A surface of small nonpolar side chains gives a binder few obvious handholds. The site on this XRE family transcriptional regulator from Burkholderiaceae is largely helical and rich in alanine and valine, with a few charged groups and adjoining loops, so a binder has to cover the greasy parts while accommodating the polar ones.

Target sequence: MERHNRCFGRVLRRLRRDMHLSQKDLAVHAGVDRTYISLLELGRRSPTLESIVALAAALKIPLSRLFAELEVEIARDVD

Starting nanobody (VHH): QVQLVESGGGVVQTGDSLMLSCTVSGHTYFILLLGWFRQTPRKQREFVAAIKTSDNSTIYGNSVKGRFTVSRDNAKNMVYLRMNSLKPEDTAVYFCAVRAGLKGPLTYEEAYLYWGQGTQVTVSS

Structure prediction before any mutation:
């Protein structure tokens, strides 16, 4: 449970930083609170499906790529 | 991955009506709001109108309320802006835009992820 949230948080942070977006910028683009982005990136919140769709749109990537990044991150995570 | 193309602009007289269209294509599943903005050379981009995809509810800027109507045809992936009682002050390049979220002001242009290239509307005296 927490393992997948941590993996998602690392993927989200990496993709956000690759686009040179602050947590505030991503929150504006995805239509969520900045605090929610912070909790997701720390692995302290499980993302909702609606937020995953909105985050992928804000990062300008297809959902399939977001989940491919997540699969790779989970495969690398030994905890 | 979303493409927006505006059409229907032109030169009209004060008091005329005109309808703008925006074709929305590509990966559109994330779109919660489709909006219209306008730009004159001397001013920042101004919010005109928007329509929510969930229930087709509409929002209008104060300067166009009562004169402009936004609508959509979901089957054709089209959004429209019907402009009535046009004034010289309505002269601008009109842009359609889309956003993924509804939190915060719906007029906040920075929340819109994809933009069309615009269509010119000129209203003569």

All structures and binding changes here came from a computer model of the interface, and none were measured. Numbering is sequential along each chain, with no antibody scheme applied.

The nanobody initially used CDR1 to cover target V53, A57 and L63, and CDR3 to reach target V28, H29, the G31–D33 loop, A57, A58 and K60. Every edit below was made in the binder and compared with the baseline, the best design up to that point.

With Y114V, the binder was predicted to grip the target worse. The CDR3 tyrosine had rested against target K60, whereas valine could not be placed reliably. An aromatic face suits the long hydrocarbon stem of lysine, and valine probably lacked the reach.

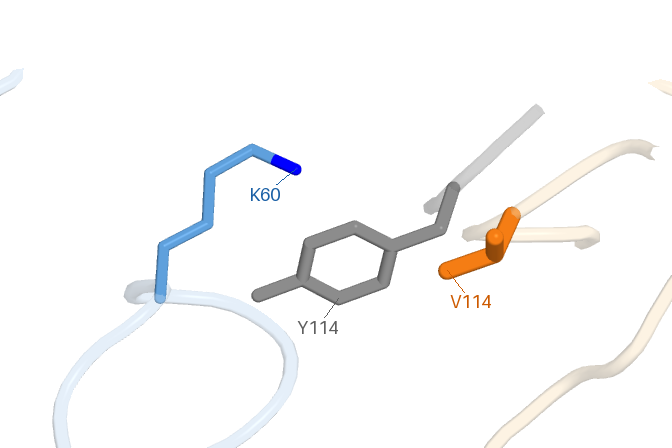
Y114V beside target K60, with the old side chain gray, the new one orange and target residues blue, as in the other close-ups. Dashes in these pictures mark polar contacts in a single prediction; only those that persist from model to model count as bonds in the text.

The predicted effect of Y108F was that binding got neither stronger nor weaker. Both rings lay against target V28, suggesting that the hydroxyl added little to this nonpolar CDR3 contact. The baseline kept tyrosine.

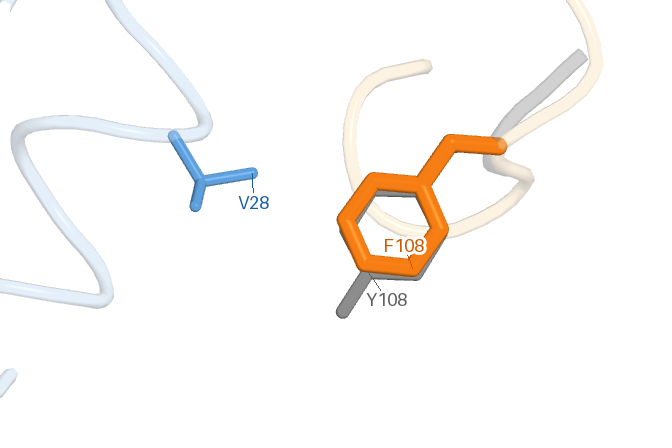
Y108F beside target V28.

The L113I variant outperformed the baseline in the model and replaced it. Isoleucine kept this CDR3 position's packing against target H29 and A57 and its backbone hydrogen bond to K60, but lost touch with A58. The contacts alone did not explain the gain, though branching nearer the backbone may have fitted the helical surface better.

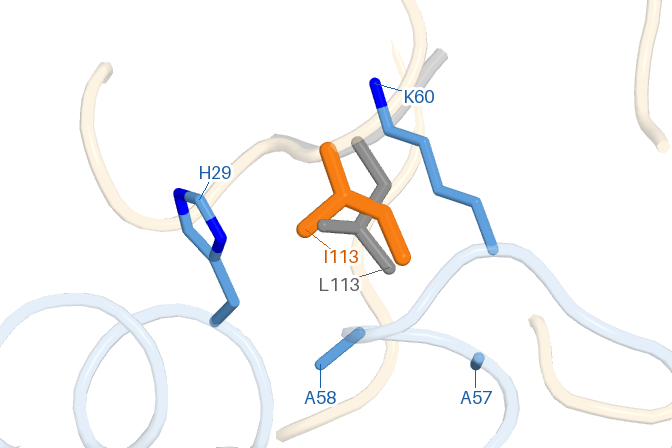
L113I with target H29, A57, A58 and K60.

With Y114G, the modelled complex seemed far more loosely bound. The ring against target K60 was gone, and the position had no dependable placement. Glycine presumably both removed packing and made the end of CDR3 more flexible.

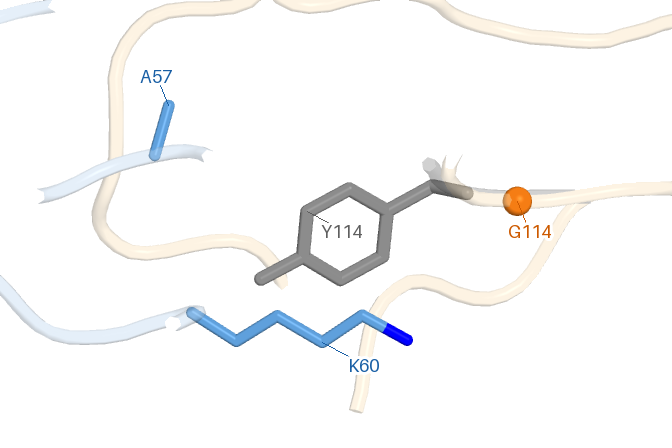
Y114G near target A57 and K60.

In the presence of A100G, predicted binding appeared diminished. The CDR3 alanine had touched target A54, while glycine made no lasting contact, and binder K103 also stopped packing against target D33. Even a methyl group apparently mattered, perhaps by steadying the loop as well as filling space.

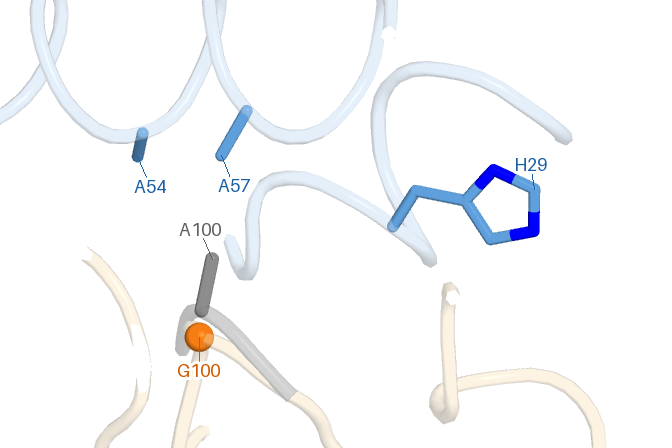
A100G near target H29, A54 and A57.

With F30Y, the expected grip was worse. Either CDR1 ring covered target A57, but binder K103 again lost its packing against target D33. A hydroxyl may be unwelcome beside this nonpolar patch, although the contacts did not establish that.

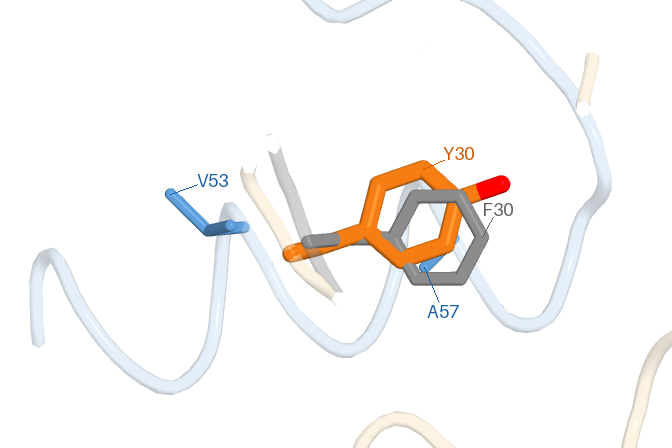
F30Y with target V53 and A57.

The predicted effect of G104Y was stronger binding, and the edit joined the baseline. Glycine had made no consistent contact from CDR3. Tyrosine lay against target V28 and G31 and hydrogen-bonded to the backbone of V32, while binder I113 gained packing against target K60. Tyrosine plausibly suited this helix-to-loop junction because it offered both a broad nonpolar face and a partner for exposed backbone.

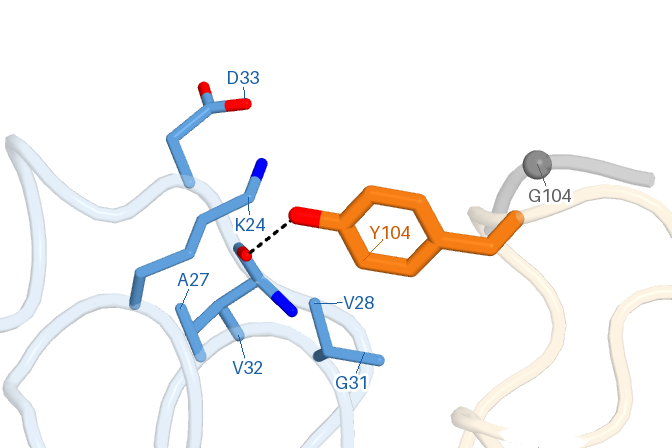
G104Y with target K24, A27, V28, G31, V32 and D33.

The K103F variant underperformed the baseline in the model. Phenylalanine still covered target G31, V32 and D33, but traded lysine's salt bridge with D33 for a main-chain hydrogen bond to G31. Binder G101 gained a similar bond to target A30. However, binder H27, E110 and I113 lost, respectively, packing on target P62, a backbone hydrogen bond to H29 and packing on K60. The cost could therefore have been spread across the interface.

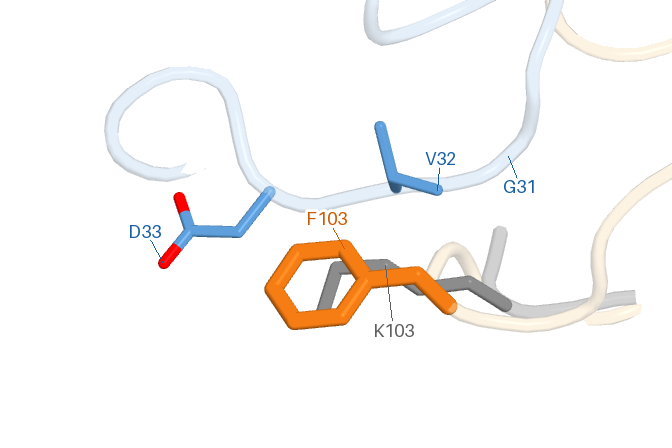
K103F with target G31, V32 and D33.

With L32K, the modelled complex seemed more tightly bound, and this edit was carried forward. The CDR1 leucine had no regular partner, whereas lysine formed a salt bridge with target E50. That charge pairing probably outweighed the loss of packing between binder I113 and target K60.

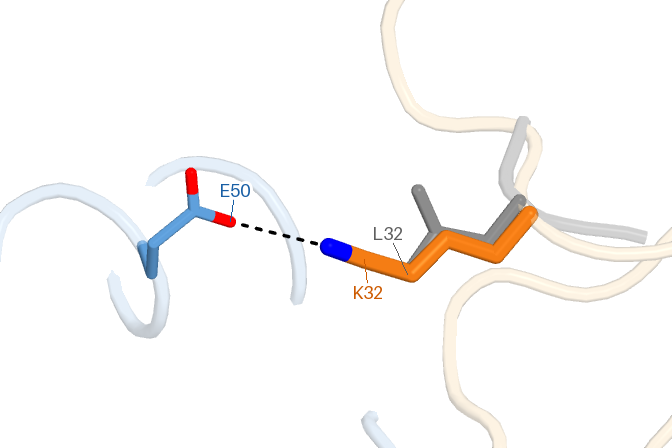
L32K beside target E50.

In the presence of Y114G, now on the baseline containing Y104 and K32, predicted binding appeared diminished. Packing against target K60 vanished, as did binder E110's backbone hydrogen bond to target H29. The penalty was smaller than before, perhaps because the added contacts helped hold the binder in place.

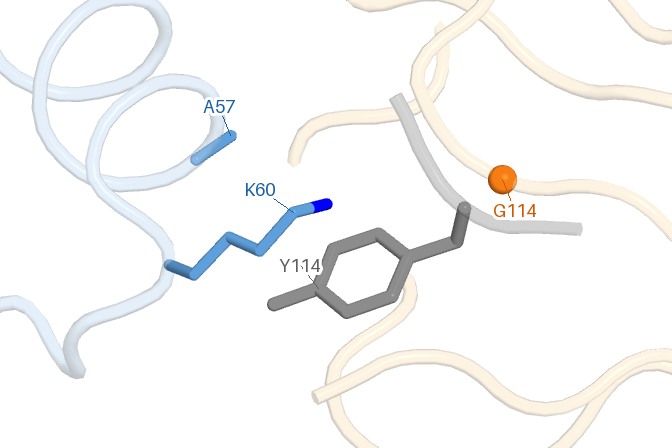
Y114G on the updated baseline, near target A57 and K60.

With K103F, retried after L32K, the binder was predicted to grip about the same, and the baseline stood. The salt bridge to target D33 again gave way to a main-chain bond with G31, and binder A100 and G101 gained contacts with target A30. Binder H27 and E110 lost the same contacts as before, and binder Y104 slipped off target G31. Since only L32K separated the two backgrounds, its salt bridge may have made the one at 103 easier to spare.

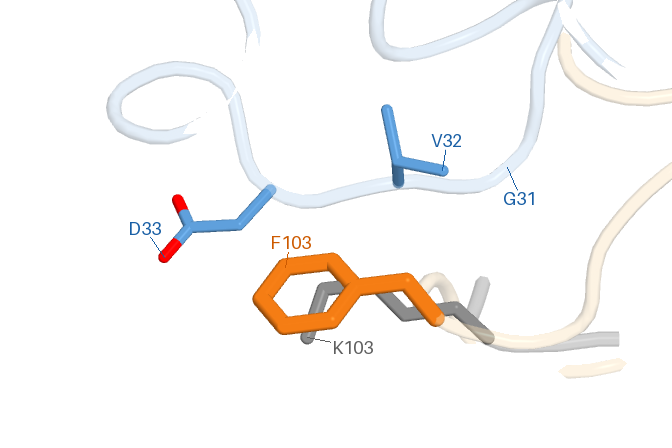
K103F on the updated baseline, with target G31, V32 and D33.

The computed effect of I31V was that binding got neither stronger nor weaker, and the edit was not kept. Neither CDR1 side chain touched the target consistently. Elsewhere, binder I113 regained packing on target K60 while binder H27 left target P62.

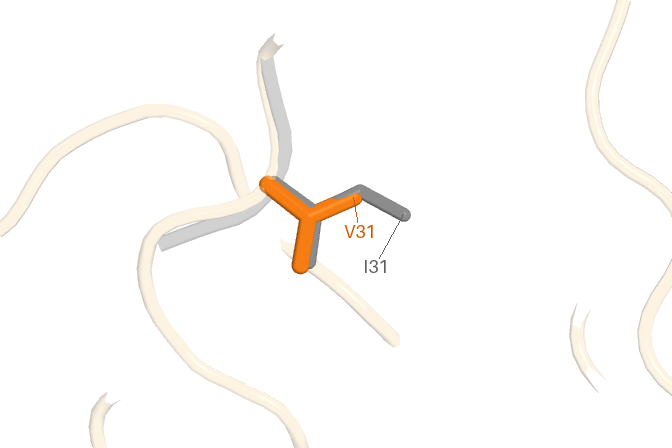
I31V, with no target residue close enough to be drawn.

The E110S variant matched the baseline in the model without replacing it. The backbone hydrogen bond from this CDR3 position to target H29 survived, although binder H27 lost its contact with target P62. The glutamate's charge was apparently dispensable.

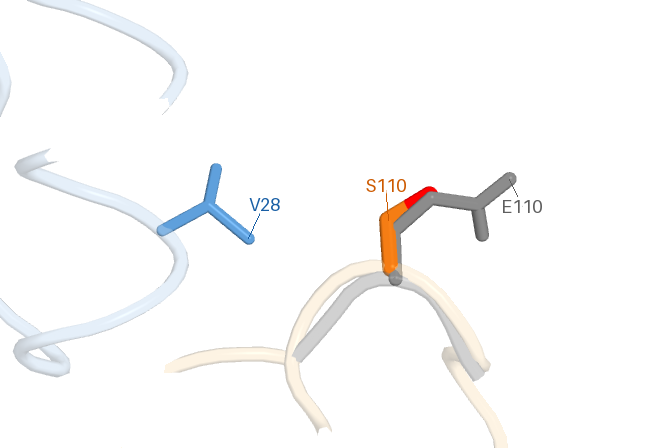
E110S near target V28.

With K103Y, the modelled complex seemed just as tightly bound, and lysine stayed. Like phenylalanine, tyrosine covered target G31–D33 and exchanged the salt bridge for a main-chain bond to G31, while binder E110 lost its bond to target H29. On this baseline, covering the loop seemed possible with either a long charged chain or a ring.

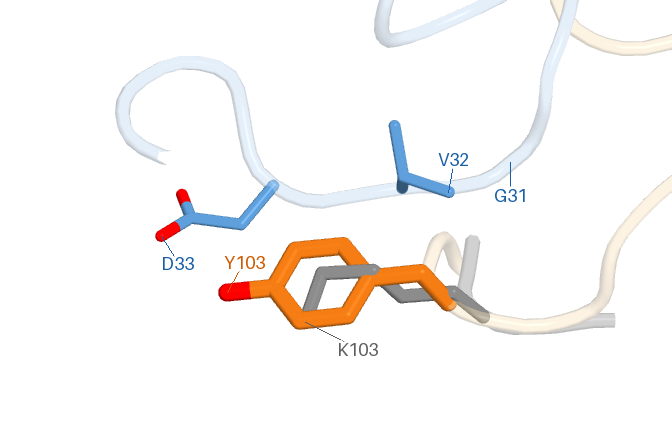
K103Y with target G31, V32 and D33.

In the presence of Y104N, predicted binding appeared diminished. Asparagine only grazed target V28, giving up the G31 packing and the hydrogen bond to V32, and renewed packing of binder I113 on target K60 did not compensate. A short polar group evidently could not stand in for the ring and its reach.

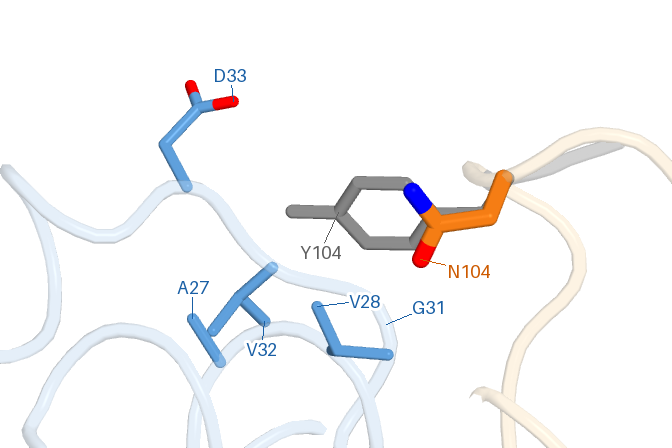
Y104N with target A27, V28, G31, V32 and D33.

With I113T, the expected grip was far worse. Threonine kept the backbone hydrogen bond to target K60 and packed against that residue, but no longer covered H29 or A57. Because threonine is also branched near the backbone, branching alone seemed insufficient without nonpolar bulk.

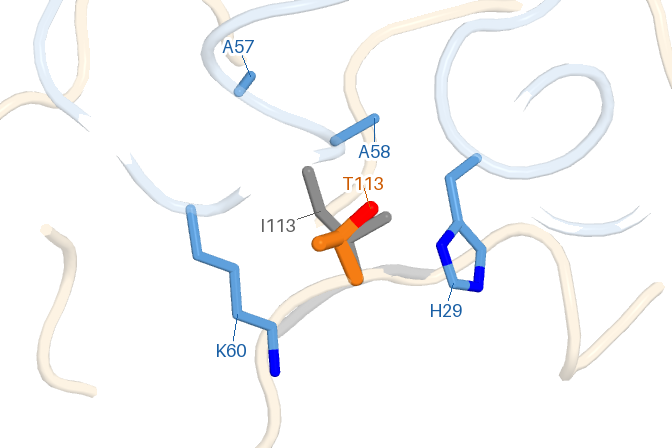
I113T with target H29, A57, A58 and K60.

The best design overall carried L32K+G104Y+L113I. It was predicted to bind far better than the starting nanobody, with moderate confidence in the modelled interface.

Final sequence: QVQLVESGGGVVQTGDSLMLSCTVSGHTYFIKLLGWFRQTPRKQREFVAAIKTSDNSTIYGNSVKGRFTVSRDNAKNMVYLRMNSLKPEDTAVYFCAVRAGLKYPLTYEEAYIYWGQGTQVTVSS

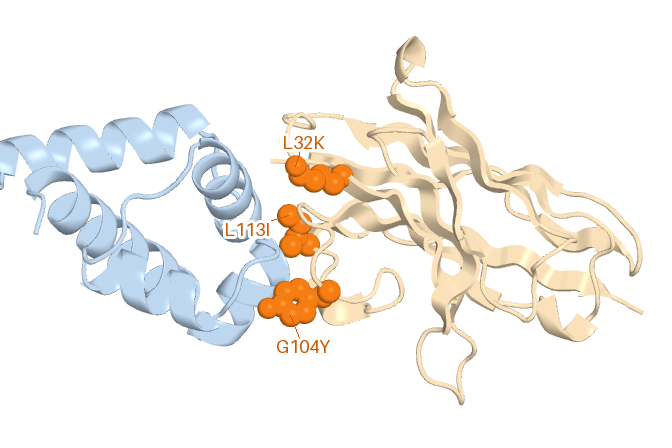
The final complex, with the target pale blue, the binder pale orange and side chains that differ from the start as orange spheres.

The predictions favored nonpolar coverage of this target's helices, with polar partners at the edges. On the binder, that meant isoleucine at 113 against target H29 and A57, tyrosine at 114 along target K60, phenylalanine at 30 over target A57, alanine at 100 against target A54, and either ring tried at 108 on target V28. Binder Y29 covered target V53 and L63 but was never varied. At the edges, they favored tyrosine at 104 reaching target V28, G31 and the V32 backbone, and lysine at 32 paired with target E50. Binder positions 31 and 110 tolerated the edits tried, and 103 accepted aromatics once K32 was present. The changes to avoid, by these predictions, were shrinking 100 or 114, adding a hydroxyl at 30, and placing a short polar side chain at 104 or, especially, 113.